The target is a DUF2845 domain-containing protein from an unclassified Dyella.

Target sequence: MRRLVLMSVLALASVAAHAASTLRIGSQVLTVGESASRAIQLLGEPSFKEPIETRHGGYVGQRWQYQRENSQVTTLTVIGGKVTKIEELSN

Starting binder: HDIEDVVARLLARLESAKTPEEASDELVDILLEIYDLREDLAAGGSSPEELARLRRLFERFIQRAYQTNEEVLKRLRAQSQ

The two are predicted to dock like this:
């Protein structure tokens, strides 16, 4: 069973998520491949963190959720200390 | 070796991405598969030295995945200009 099944279920379950290679924060930009430290510098600590595990339960990384203005939610996938995916949820 | 072939096939999926969205999805999947593979190999009862070598090897595979993704995104941006 691959971890893709969990991510697919999340995408089907709620809202249109838009994966992007960049996220604009004011005049600055966060890009996929940048360090997790850079993400914290630009966005601060996430409001919620969820671990990402291998199918054997080994830790791989985290998903970080940020409550943005106007009920927008940004989810960062962080693997190997780097931002791997940026998802914008429109509510 | 079989390990190199597996990783090469994984990275080929990333190189086939048609949009930045596909590239991001594939990168996540590929990294999870690489971590699964490392975990499977580590479970074989290896010595501390063998485990350290395995971790260093897989750090290189992970680095290749991010480098490949950067190249893919650059190509896709150029195509959209």
């Amino acid at each position: 069973m691959r971890r893709l099944v969990l991510m697919s279920v999340l995408a089907l379950a709620s809202v249109a998520a838009h994966a992007a290679s960049t996220l604009r924060i004011g005049s600055q930009v966060l890009t996929v491949g940048e360090s997790a430290s850079r993400a914290i510098q630009l966005l601060g600590e996430p409001s919620f963190k969820e671990p990402i595990e291998t199918r054997h339960g080994g830790y791989v990384g985290q998903r970080w959720q940020y409550q943005r203005e106007n009920s927008q939610v940004t989810t960062l996938t962080v693997i190997g200390g780097k931002v791997t995916k940026i998802e914008e949820l429109s509510n | 070796h079989d390990i190199e072939d597996v990783v090469a096939r994984l990275l080929a999926r990333l190189e086939s991405a048609k949009t930045p969205e596909e590239a991001s999805d594939e990168l996540v999947d590929i990294l999870l598969e690489i971590y699964d593979l490392r975990e499977d190999l580590a479970a074989g009862g290896s010595s501390p030295e063998e485990l350290a070598r395995l971790r260093r090897l897989f750090e290189r595979f992970i680095q290749r995945a991010y480098q490949t993704n950067e190249e893919v995104l650059k190509r896709l941006r150029a195509q959209s200009q």

All structures and binding outcomes here were predicted by a model, and none was measured experimentally.

## Variant 1: D25M and E33A

In the starting binder, Asp25 formed a salt bridge with the target's Lys85, while Glu33 had no steady partner. The variant underperformed in silico. Met25 lay against target Ala19, Ala33 remained unengaged, and the binder's Tyr35, Tyr66 and Leu73 lost some packing. Giving up the charge pair was a likely cost.

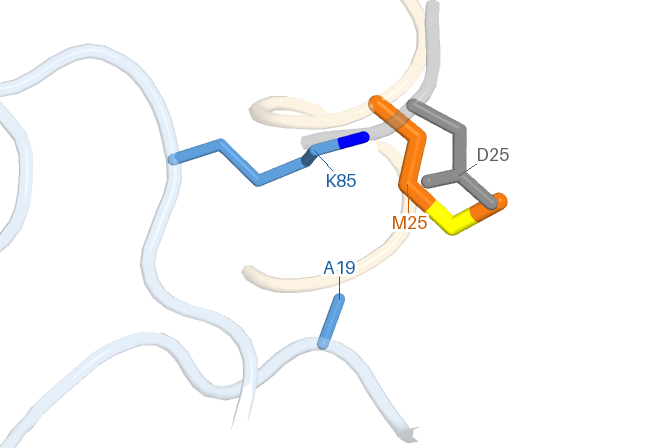
D25M beside target Ala19 and Lys85, with the old side chain gray, the new one orange and target residues blue. These views use one predicted model apiece and draw its polar contacts as dashes; some don't hold up in repeat predictions, and the text doesn't count them.

## Variant 2: D25N and Y35T

Asp25 was mutated along with Tyr35, which rested on target Val60 and Ile79. The modelled interface deteriorated. Asn25 still hydrogen-bonded to Lys85, but without a charge. Thr35 touched target Thr54 and Val60 and no longer reached Ile79, so it probably covered that hydrophobic patch less well than the ring had.

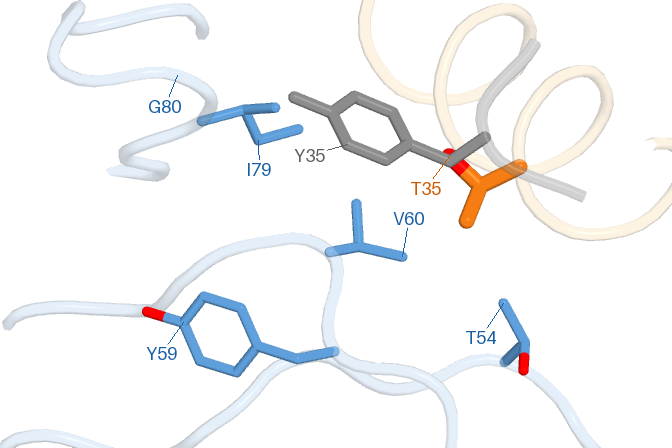
Y35T with target Thr54, Val60 and Ile79.

## Variant 3: D29S and L32M

The binder's Asp29 had no regular contact, and Leu32 leaned on target Val60. The prediction was essentially unchanged, and the starting design remained the running best. Ser29 stayed free and Met32 met target Thr54. The pose shifted, with binder Leu27 and Val28 losing contacts as Glu21 and Ser24 gained them, perhaps an even trade.

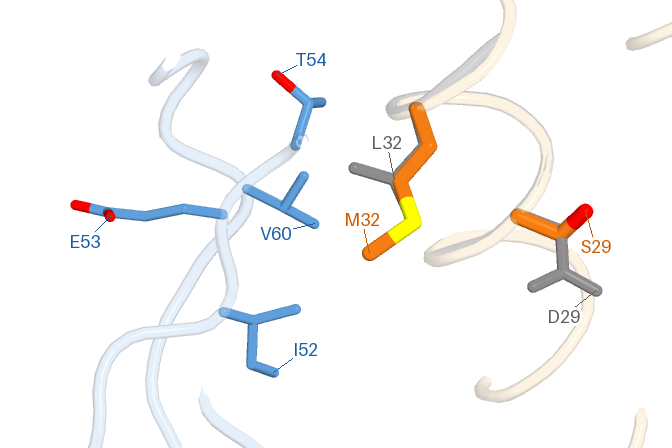
L32M and D29S with target Ile52, Thr54 and Val60, the old binder laid onto the new pose.

## Variant 4: P20I and D36S

Binder Pro20 only grazed the target's Ser21, and Asp36 hydrogen-bonded to the backbone of target Arg55. This pair came out ahead in the prediction and became the running best. Ile20 nestled against target Ala20, whereas Ser36 merely brushed Thr54 and binder Asp40 lost its hydrogen bond to His56. The new hydrophobic contact may have outweighed the polar losses, though neither mutation was tested alone.

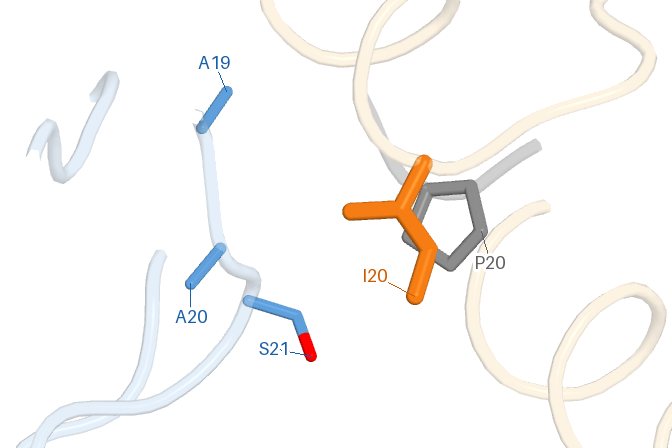
P20I with target Ala19, Ala20 and Ser21.

## Variant 5: L31F and E39G

Leu31 sat against target Ile79. Glu39 lay along target Thr54 and His56, hydrogen-bonding to Thr54 and the Gly58 backbone. By the model, the variant was far less likely to bind. Phe31 touched both Ile79 and Thr84, but Gly39 held nothing. Glycine probably both removed an anchor on the target loop and loosened the binder's second helix.

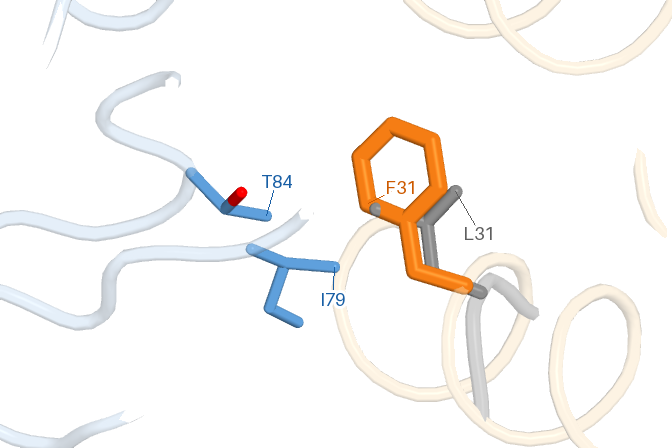
L31F with target Ile79 and Thr84.

## Variant 6: L27P and E39S

The mutations replaced Leu27, which contacted target Thr84, and the loop-binding Glu39. They were expected to hurt severely, and the model could not place the binder reliably. Proline within a helix breaks backbone hydrogen bonding, and serine has much less reach than glutamate, so either could have been responsible.

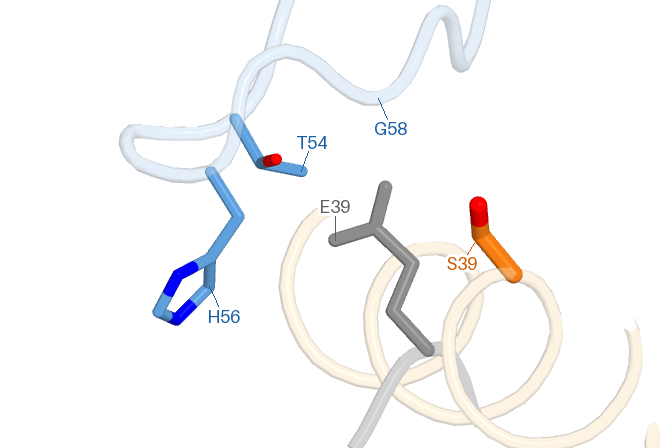
E39S with target Thr54, His56 and Gly58.

## Variant 7: L31F and Y35R

Leu31 and Tyr35, a helical turn apart, shared target Ile79, and Tyr35 also covered Val60. The variant fell far behind in the prediction. With no trustworthy pose, its contacts could not be read. A charged arginine beside a bulkier ring plausibly suited this hydrophobic patch poorly.

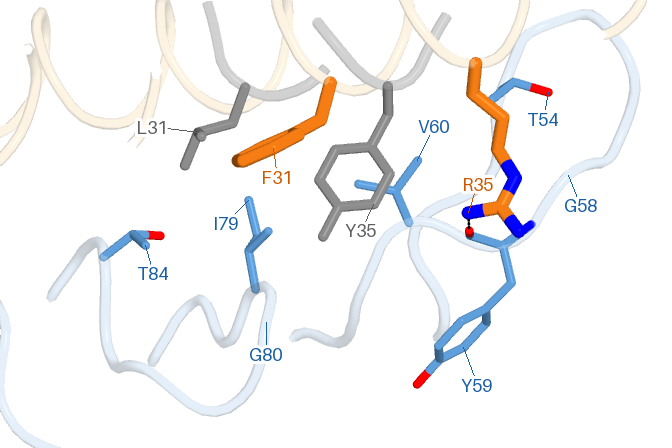
Y35R and L31F with target Val60, Ile79 and Thr84.

## Variant 8: L32I and P48G

Leu32 touched target Val60, while Pro48, in the binder's third helix, had no lasting target contact. The modelled interface improved, and both mutations were carried forward. Ile32 settled on target Ile52, and Gly48 made no steady contact. Binder Val28 gained target Thr77, Glu33 formed a salt bridge with target Arg55, and Ser36 hydrogen-bonded to that arginine's backbone. The branched isoleucine may have seated the helix better, but a contribution from Gly48 could not be excluded.

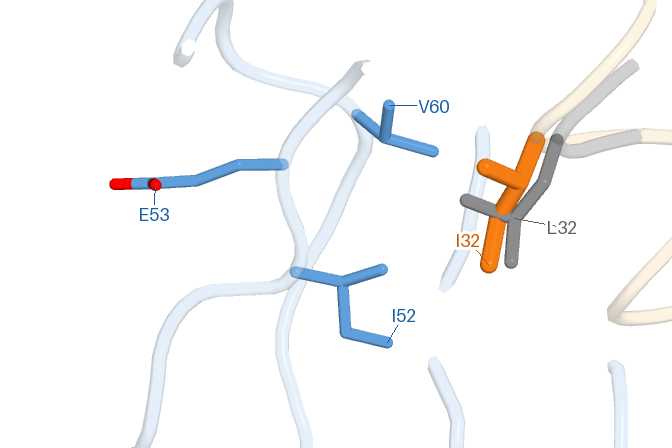
L32I with target Ile52, Glu53 and Val60.

## Variant 9: E39Q and Y66S

Glu39 gripped target Thr54 and His56. Tyr66, on the third helix, lay on target Lys82 and Thr84 and hydrogen-bonded to Thr84 and the Ile79 backbone. The variant badly underperformed in silico, leaving the binder's placement uncertain. Serine could hardly replace the tyrosine's ring and reach, and glutamine lacked the glutamate's charge. Their separate costs remained unknown.

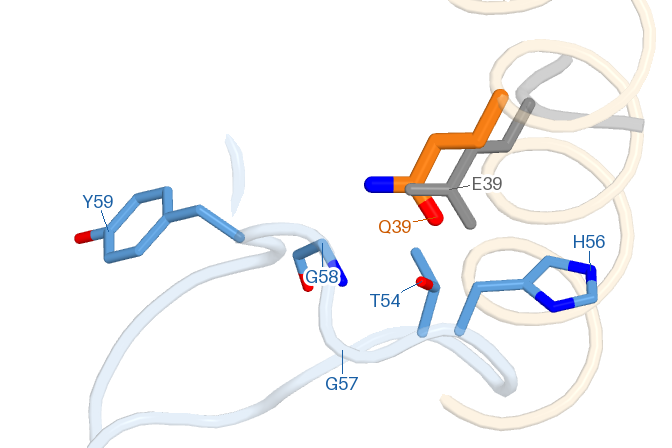
E39Q with target Thr54, His56 and Gly58, the variant laid onto the earlier design's pose.

## Variant 10: E21D and L76I

The binder's Glu21 rested against target Ala19, and Leu76 had no stable partner on the target. The model rated this variant more likely to bind, making it the running best. Asp21 hydrogen-bonded to the Ala19 backbone, and binder Ile20 now touched Ala19 too. The shorter acid seemed better placed to meet the backbone, although Ile76, still unengaged, might have helped through the fold.

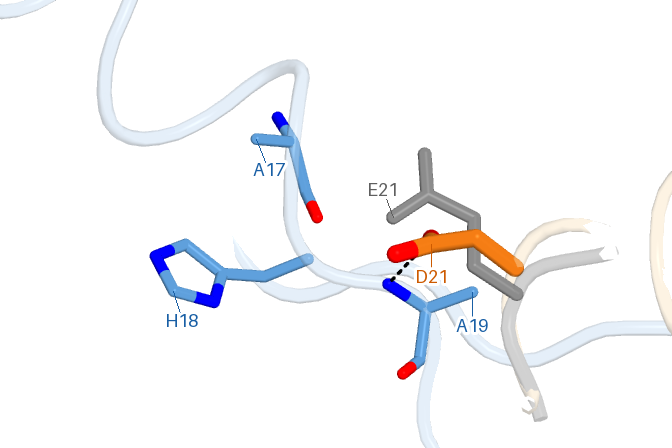
E21D with target Ala17, His18 and Ala19.

## Variant 11: D25N and L27N

Asp25 was paired with target Lys85, and Leu27 lay on the neighbouring Thr84. Changing both to asparagine was expected to hurt. Asn25 offered only a neutral hydrogen bond, as in variant 2, and Asn27 scarcely reached Thr84. A new contact between binder Leu73 and target Val32 apparently did not compensate.

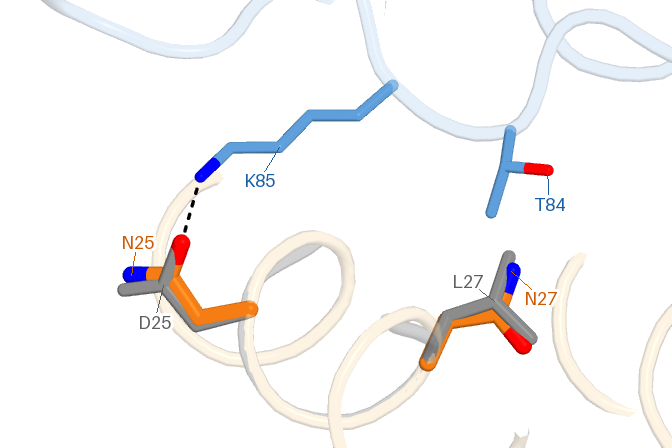
D25N and L27N with target Thr84 and Lys85.

## Variant 12: L27N and L41V

Here Leu27, on target Thr84, was mutated with Leu41, which had no steady target contact. The result came out behind the running best in the prediction. Asn27 again only skimmed Thr84, Val41 stayed unengaged, and binder Tyr66 lost its hydrogen bond to Thr84. Since Asp25 was intact this time, the result suggested that L27N carried a cost of its own.

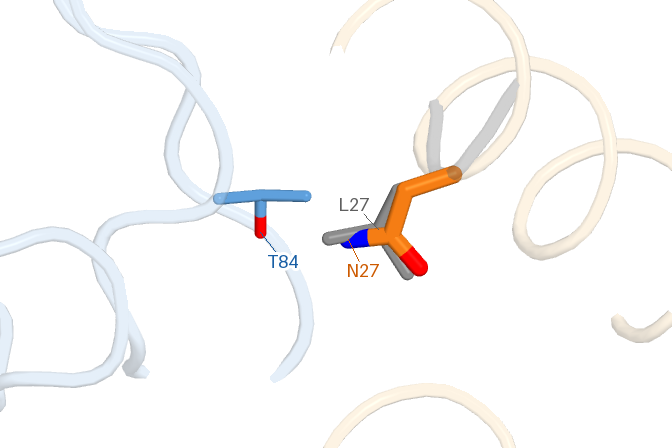
L27N with target Thr84.

## Variant 13: L27T and Y35N

Leu27 covered target Thr84, and Tyr35 spanned Val60 and Ile79. The modelled interface deteriorated sharply. Thr27 kept contact with Thr84, though binder Tyr66 lost its hydrogen bond there. Asn35 touched only Val60. As in variant 2, a small polar residue at position 35 let go of Ile79, which probably explained part of the drop.

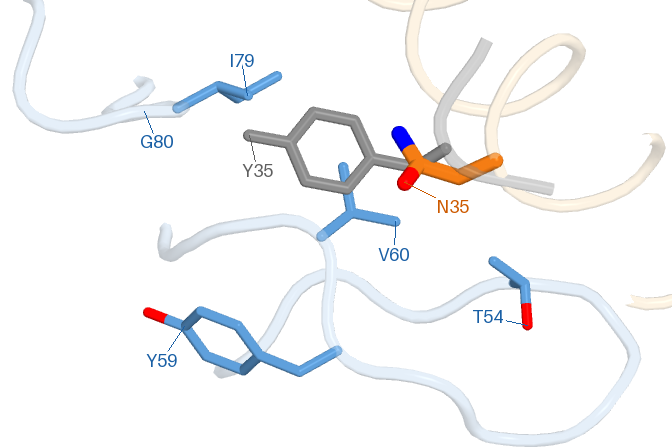
Y35N with target Val60 and Ile79.

## Variant 14: E33I and D40Q

Glu33 and Asp40 both formed salt bridges with target Arg55, and Asp40 was again hydrogen-bonded to His56. The variant was much less likely to bind, by the model. Ile33 found no partner, Gln40 hardly touched His56, and binder Ser36 and Glu39 lost contacts with the same loop. Removing the negative charge around Arg55 appeared to loosen this whole region.

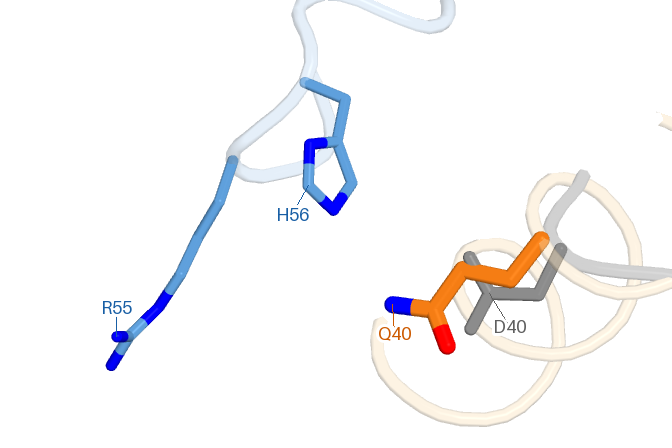
D40Q with target Arg55 and His56.

## Variant 15: D25E and E39G

Asp25 held target Lys85, and Glu39 engaged Thr54 and His56. In silico, the pair underperformed by a wide margin. Glu25 kept the charge but made only glancing contact with Lys85, suggesting that length mattered too. Gly39 again had no partner, and binder Ser36 traded its hydrogen bond to Arg55 for contact with Thr54. E39G, shared with variant 5, was the likelier main cause.

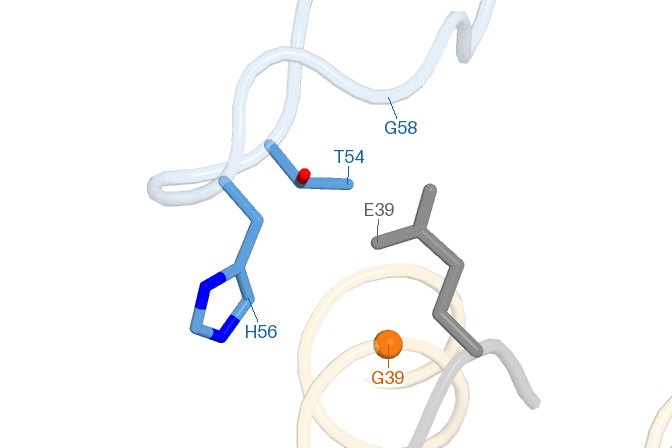
E39G with target Thr54, His56 and Gly58.

## Variant 16: D21S and E39D

Binder Asp21 hydrogen-bonded to the backbone of target Ala19, and Glu39 to Thr54. The prediction put this variant behind. Ser21 only brushed Ala19, which binder Ile20 also released, and Ser36 lost its hydrogen bond to Arg55. Asp39 just grazed target Thr54 and Gly58, so charge without the glutamate's reach seemed insufficient.

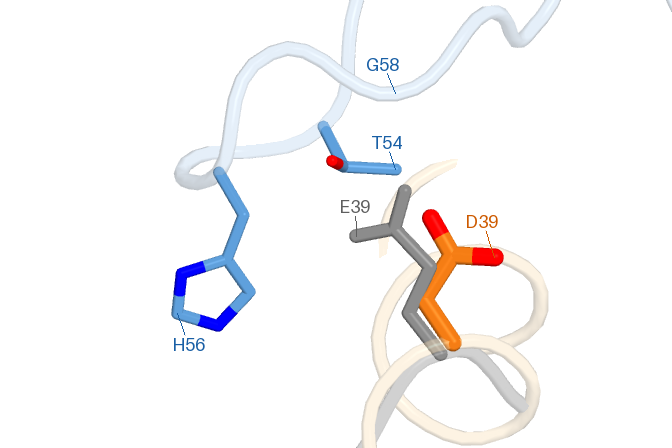
E39D with target Thr54, His56 and Gly58.

## Variant 17: D40L and R77M

Asp40 engaged target Arg55 and His56, while the binder's Arg77 hydrogen-bonded to target Ser21. These mutations were expected to hurt greatly, and no dependable pose emerged. Hydrophobic side chains could not reproduce those polar interactions. Together with variant 14, this pointed to a preference for an acid at position 40, though R77M may have contributed.

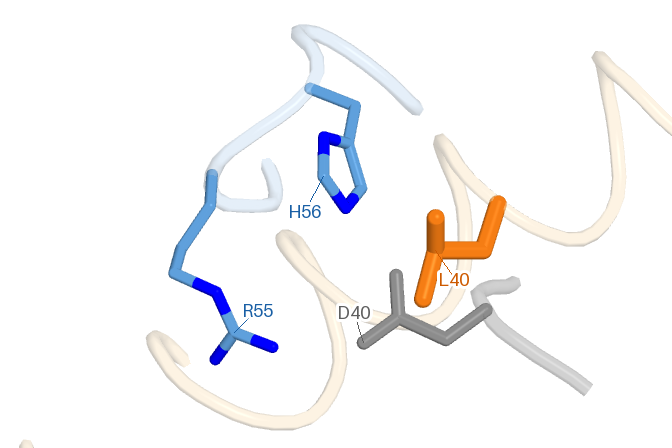
D40L with target Arg55 and His56, the variant laid onto the earlier design's pose.

## The best design and what the predictions favor

Variant 10 was the best overall, carrying P20I, E21D, L32I, D36S, P48G and L76I. It came out far ahead of the starting binder in the prediction, with a confidently modelled interface.

Final binder: HDIEDVVARLLARLESAKTIDEASDELVDILIEIYSLREDLAAGGSSGEELARLRRLFERFIQRAYQTNEEVLKRIRAQSQ

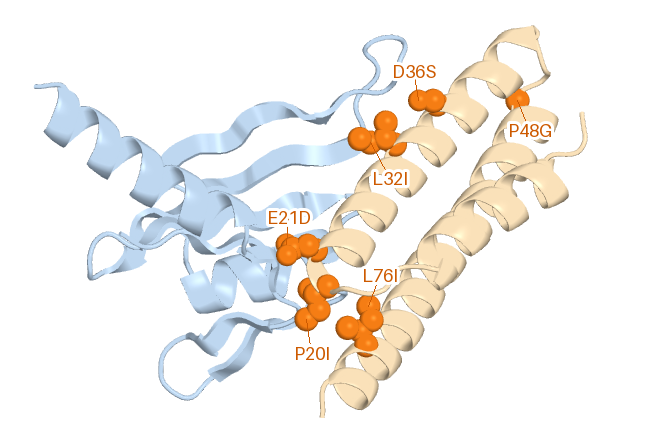
The whole final complex, with the target pale blue, the binder pale orange and side chains that differ from the start as orange spheres.

Because mutations came in pairs, individual preferences remained inferences. The predictions favored a hydrophobic face on the binder's second helix: Leu27 on target Thr84, Val28 on Thr77 and Lys85, Leu31 on Ile79, Ile32 on Ile52, and the Tyr35 ring across Val60 and Ile79. From the third helix, Tyr66 added packing and hydrogen bonds around target Thr84, and Arg77 reached target Ser21.

On either side of that face, the model favored acids of the right length. At one end, binder Asp25 paired with target Lys85, and Asp21 met the Ala19 backbone beside the hydrophobic Ile20. At the other, binder Glu33 and Asp40 flanked target Arg55, small Ser36 bonded to its backbone, and Glu39 reached Thr54 and His56.

The predictions argued against neutralizing these acids, lengthening Asp25, shortening Glu39, putting polar residues at binder positions 27 or 35, shrinking Tyr66, and placing proline or glycine within the contacting stretch of the second helix.